Scientist: The target is a tail assembly chaperone from a Caudoviricetes phage, and the binder is a nanobody, each numbered sequentially along its chain.

Target: MQKIKINATSIGREKPVVLPVTVANVKKTLEFQAKQYNDGKKLEKYFQDGQADTSDVDFLLDNNLVMANQLDNIVKYITDVLELTDEEVEKLNNASTNDVYTLSSEISSKFINPSGEEVEEGGTPSKPQQSINEH

Starting design: QVQLQESGGGLVQAGGSLRLSCAASGNTIGILHMGWYRQAPGKEREFVAGILRLKTKYADSVKGRFTISRDNAKNTVYLQMNSLKPEDTAVYYCAAYDMFDVEEYWGQGTQVTVSS

Here is the predicted structure of the unmutated complex.
Amino acid sequence: MQKIKINATSIGREKPVVLPVTVANVKKTLEFQAKQYNDGKKLEKYFQDGQADTSDVDFLLDNNLVMANQLDNIVKYITDVLELTDEEVEKLNNASTNDVYTLSSEISSKFINPSGEEVEEGGTPSKPQQSINEH
Amino acid sequence: QVQLQESGGGLVQAGGSLRLSCAASGNTIGILHMGWYRQAPGKEREFVAGILRLKTKYADSVKGRFTISRDNAKNTVYLQMNSLKPEDTAVYYCAAYDMFDVEEYWGQGTQVTVSS
């Protein structure tokens, strides 16, 4: 069975955690990504004309609520996939937001692309410039 | 901090193509939205294309010709510009919004010149 390795030193796992690429783990990851997508979608209305107005109180409140909910979903995802103990969940909740996001990103990306190949998101990039210099 | 570096600009004949790149470095984990903006001489900066996670949005003037994409492993956003017109001539800027800093970060810009 194909396996991935996760560095989880931020929650006290000194050795890399080895996880099997099972249907269950891939499904948990896809569901997690869908939840994160749906939460971020609530902020789309503030970017209709480009950048958001960071002095807009409604934007700031929605940004805080989205961030809090995304962090909650991340803690649940890591807990479920790594089968964390209550002590490890406490360590996770006391870790920096950067560490929590980094750990969830490592886990989710490796289940989606266990071979380690790079992928692009969004629109499809086209070929490099095909122009000729006129001036 | 987040630092943004644009590349890929240049001179191209009308009808041609260019691919712009914007590499993000520093603490990039909180970046929610990345976008491309442009400023032609004597004009105000205008939105060109943006990406918020997987959702893309384009200015009407570039729809169907430009494509924005993001490579999360490289912390890089791209703008593929096809069927270029002289009116696309501008300095193109990359910008990123970081939801943890509640801050916009901007690149230095890259010149795109489309000759007829």

How does the nanobody sit?

Colleague: The structures and the verdict on each change are computed predictions, with no lab measurement behind them. The nanobody lies across several helices and a loop. CDR1 reaches target L43, F47, N98 and Y101, CDR2 meets target Y37 and E44, and CDR3 covers target F59, N63, V66 and M67. The binder's framework residues Y37 and F47 meet the target loop from D49 to Q51.

Scientist: Binder R53, in CDR2, rests against target Y37. What does R53Q do?

Colleague: The mutant ranks far better and becomes the parent sequence. The pose shifts, and glutamine keeps that contact, adds target G40 and hydrogen-bonds to the backbone of target Y37. A neutral amide probably suits this spot better than a positive charge near target K41.

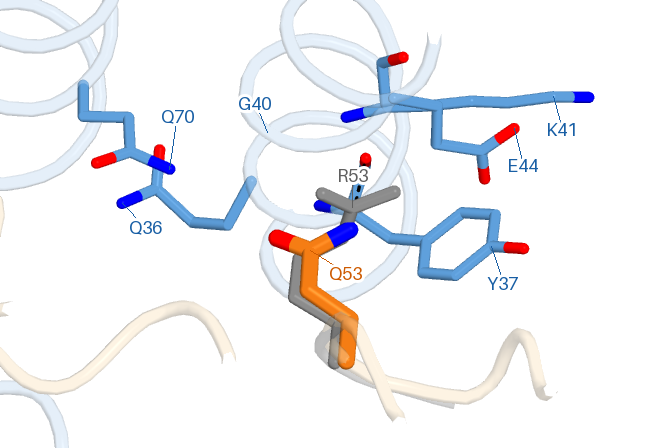
R53Q near target Y37, G40 and K41, with the old side chain gray, the new one orange and target residues blue. Here and below, any dashes link polar atoms that lie close in one sampled model; the text goes by what most predictions agree on, which may be fewer bonds.

Scientist: Nearby, binder K55 lies against target E44. How does K55R fare?

Colleague: It ranks about the same, so lysine stays. In a shifted pose, arginine forms a salt bridge with target E44 but also approaches the positive target K41. Attraction and repulsion may cancel.

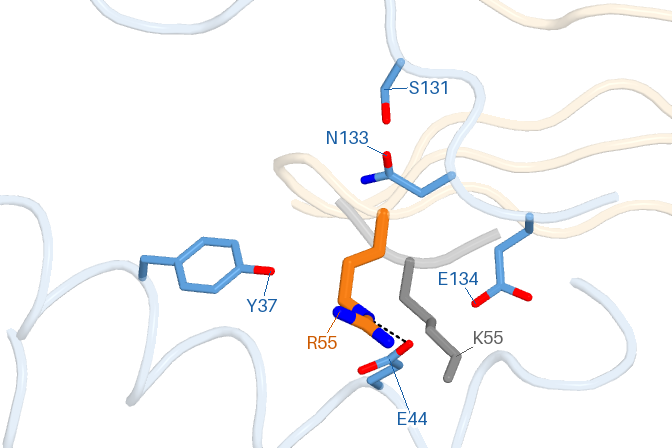
K55R with target Y37 and E44.

Scientist: Binder Q53 touches target Y37 and G40 and makes that backbone hydrogen bond. What about Q53N?

Colleague: That ranks worse, and we keep glutamine. Asparagine retains only the contact with target G40. It has the same amide but is one carbon shorter, so it probably cannot reach the backbone partner.

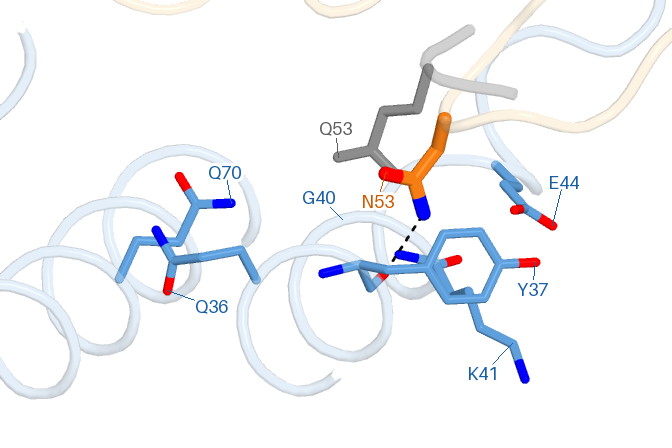
Q53N with target Y37, G40 and K41.

Scientist: Take Q53E, L54W, Y97F and M99D together. Binder Q53 and L54 touch target Y37. In CDR3, Y97 lies against target F47 and F59, M99 lies against target V66 and M67, and both hydrogen-bond to target N63, M99 through its backbone.

Colleague: This mutant ranks far worse and is dropped. It has no reliable placement, so there are no new contacts to read. Losing the tyrosine hydroxyl or putting a charge against hydrophobic residues could hurt, but no single substitution can be blamed.

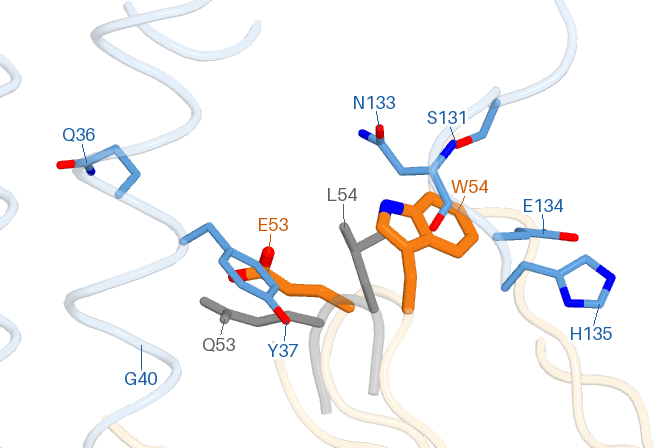
L54W and Q53E, laid onto the earlier design's pose, with target Q36, Y37 and G40.

Scientist: And Y97M alone, replacing the ring that touches target F47 and F59 and bonds to N63?

Colleague: It ranks worse, so tyrosine remains. Methionine still meets target F47 and F59 and adds A52, but the hydrogen bond is gone. Binder N27 and L32 also lose their contacts with target N98 and L43, respectively. The site seems to prefer a ring with a polar tip.

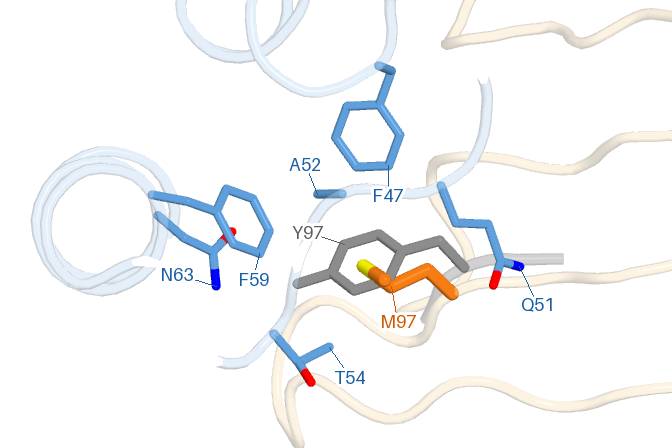
Y97M with target F47, A52, F59 and N63.

Scientist: Back to binder Q53, beside target Y37 and G40. What happens with Q53K?

Colleague: Lysine ranks far worse and is not kept. It touches both residues but lacks the backbone hydrogen bond. The pose shifts, and the binder's Y37 loses its hold on target G50 and Q51. Together with the original arginine, this suggests that positive charge is unwelcome here.

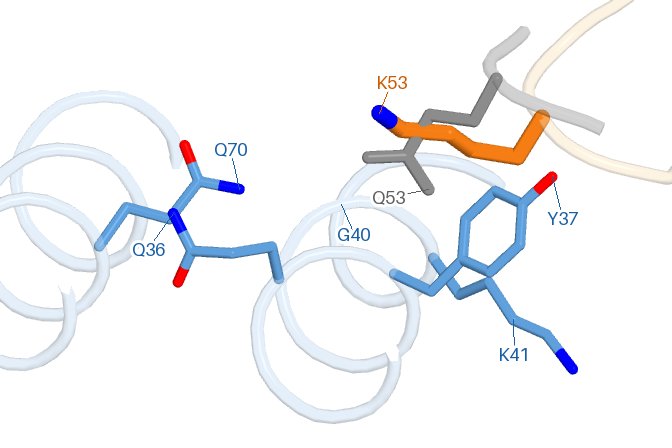
Q53K with target Y37, G40 and K41.

Scientist: Consider H33W, K57T, Y58V and E104T. Binder H33 in CDR1 touches target F47, and E104 in CDR3 touches target Q51. In CDR2, K57 grazes target Q48, while Y58 has no consistent partner.

Colleague: The combination ranks better, and all four enter the parent sequence. Tryptophan spans target F47, G50 and Q51, T57 settles against target Q48, and T104 hydrogen-bonds to target Q51. V58 still has no steady contact, and the binder's Y37 loses some packing. Fuller coverage of the target loop may explain the gain, though the credit cannot be divided.

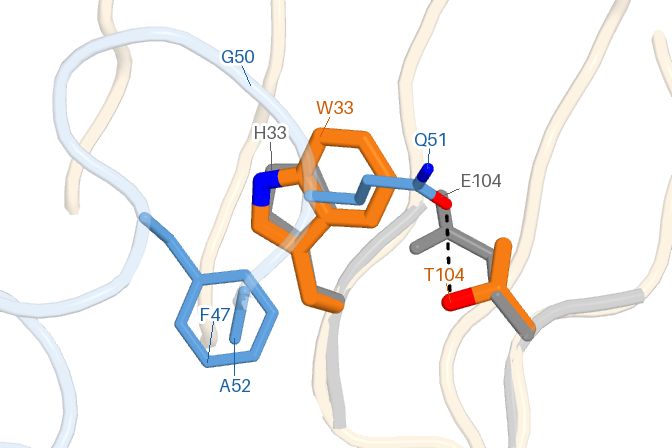
H33W and E104T with target F47, G50 and Q51.

Scientist: What about N27L, L32V, F100R and V102K? In CDR1, N27 brushes target N98 and L32 meets target L43. In CDR3, F100 lies against target M67, T97 and Y101, and V102 against target T54.

Colleague: They rank far worse, leaving the parent sequence unchanged. The prediction finds no dependable pose. Arginine facing a largely hydrophobic patch is one plausible cause, but the other three substitutions could contribute.

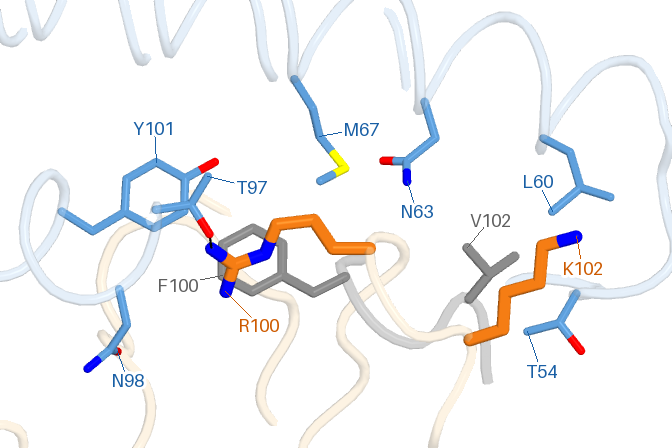
F100R and V102K with target T54, M67, T97 and Y101.

Scientist: Binder I29, in CDR1, sits against target Y101 and T102. Does I29V matter?

Colleague: The ranking hardly moves, and isoleucine stays. Valine keeps target Y101 and touches N98 instead of T102. Either branched hydrophobic side chain appears adequate here.

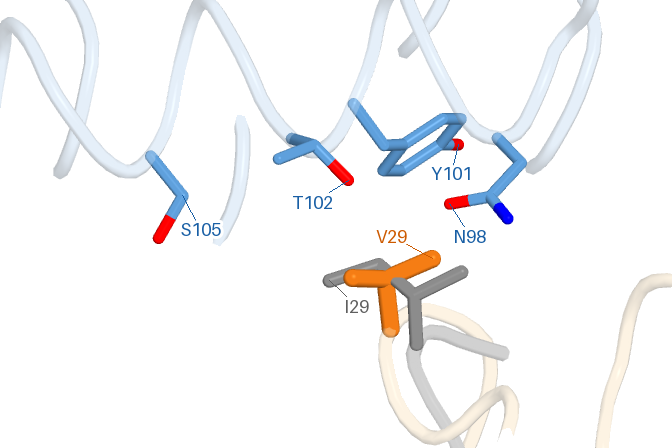
I29V with target N98, Y101 and T102.

Scientist: Suppose we combine L54F, K55I, F100T and V102N. Binder L54 touches target Y37, K55 touches target E44, F100 meets target M67, T97 and Y101, and V102 meets target T54.

Colleague: This mutant ranks worse and is set aside. F54 keeps its partner, I55 adds target K41, T100 loses target T97, and N102 hydrogen-bonds to the backbone of target T54. Meanwhile, the unchanged binder residues Q53 and Y97 lose their hydrogen bonds to the target. Those losses may outweigh the gains, but they cannot be traced to one substitution.

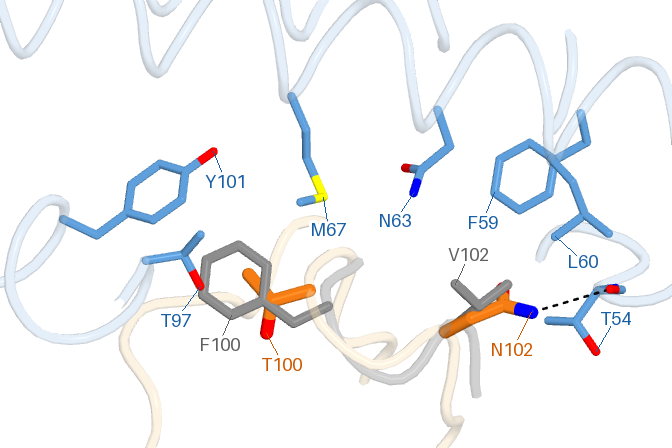
F100T and V102N with target T54, M67, T97 and Y101.

Scientist: Binder T104 touches and hydrogen-bonds to target Q51. How does T104N compare?

Colleague: It ranks level with the parent sequence, which keeps threonine. Asparagine still touches target Q51 but bonds to the backbone of target A52, while the backbone of binder A96 picks up target Q51. The loop seems to accept either small polar residue.

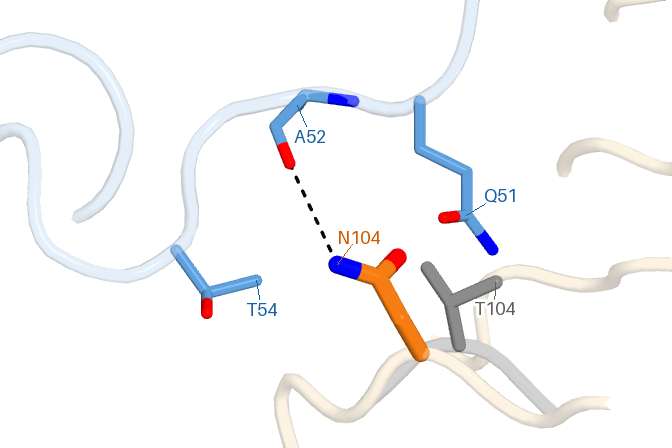
T104N with target Q51, A52 and T54.

Scientist: What does Q53G do, removing the side chain that contacts target Y37 and G40?

Colleague: Glycine ranks worse, so glutamine stays. The pose shifts, and G53 only skims target Y37. Simply having no charge here is apparently not enough, and glutamine's packing and hydrogen bond probably contribute in their own right.

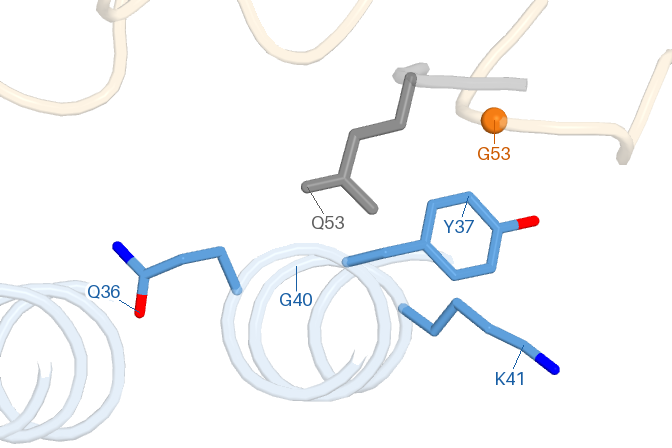
Q53G with target Y37, G40 and K41.

Scientist: Binder F100 lies against target M67, T97 and Y101. What about F100L?

Colleague: Leucine ranks better and joins the parent sequence. It keeps target M67 and Y101 and gives up T97, so the contacts alone do not explain the gain. A smaller, more flexible hydrophobic side chain may fit more comfortably.

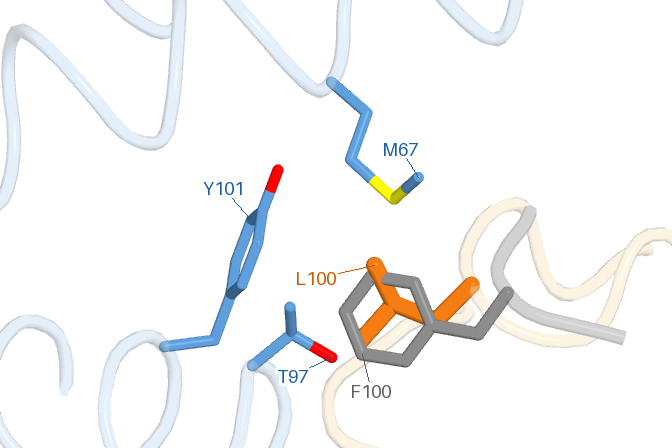
F100L with target M67, T97 and Y101.

Scientist: K55D reverses the charge of the binder lysine beside target E44. What follows?

Colleague: There is no real change in rank, and lysine is retained. Aspartate hydrogen-bonds to target Y37 and forms a salt bridge with target K41, but sits near the negative target E44. This mirrors arginine: either charge seems to find both a partner and a repelling neighbour.

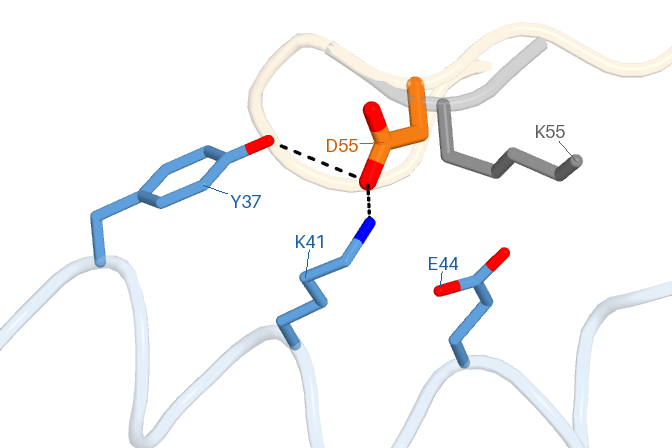
K55D with target Y37, K41 and E44.

Scientist: Take I29F, W33F, L52F and M99G. Binder I29 touches target Y101 and T102, W33 covers target F47, G50 and Q51, and L52 in CDR2 meets target L43, E44 and F47. Binder M99 contacts target V66 and M67, with its backbone bonded to N63.

Colleague: The set ranks worse and is not adopted. In a shifted pose, F29 reaches target M67, Q70, L71, I74 and Y101, and F52 keeps the same partners. But F33 retains only target G50, G99 keeps only its backbone bond, and the binder's Y37 loses its bond to target Q51. The new packing may not repay those losses, though the individual effects remain unresolved.

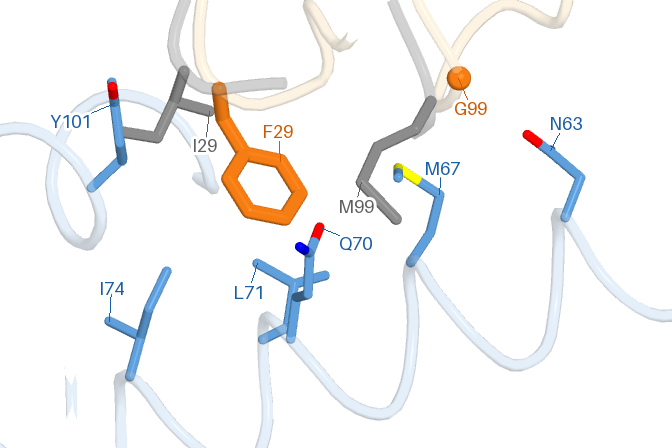
I29F and M99G, with the old binder laid onto the new pose, near target N63, M67, Q70 and Y101.

Scientist: Which design comes out best overall?

Colleague: The one carrying H33W, R53Q, K57T, Y58V, F100L and E104T. It ranks far better than the start, and its interface is predicted with confidence.

Final design: QVQLQESGGGLVQAGGSLRLSCAASGNTIGILWMGWYRQAPGKEREFVAGILQLKTTVADSVKGRFTISRDNAKNTVYLQMNSLKPEDTAVYYCAAYDMLDVETYWGQGTQVTVSS

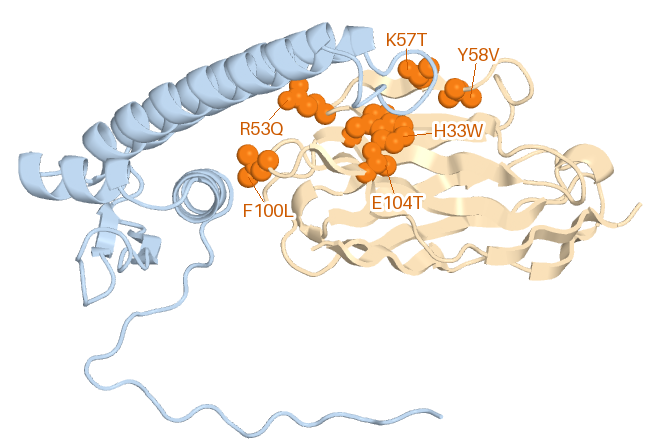
The whole final complex, with the target pale blue, the binder pale orange and side chains that differ from the start as orange spheres.

Scientist: So what does this target want from a binder?

Colleague: The predictions favor glutamine at binder position 53, neutral and long enough to bond to the backbone of target Y37. They favor tyrosine over methionine at 97, against target F47, F59 and N63, and leucine over phenylalanine at 100, against target M67 and Y101. Binder L32, L52 and M99 supply further hydrophobic contact, while W33 and a small polar residue at 104 meet the target loop, although W33's benefit is never isolated.

Binder position 29 accepts isoleucine or valine, and 55 tolerates either charge. The predictions argue against a positive or shortened side chain at 53 and, less certainly, against charges at 99 and 100. They also disfavor mutants that give up the hydrogen bonds made by binder Q53 and Y97, even when new contacts appear elsewhere.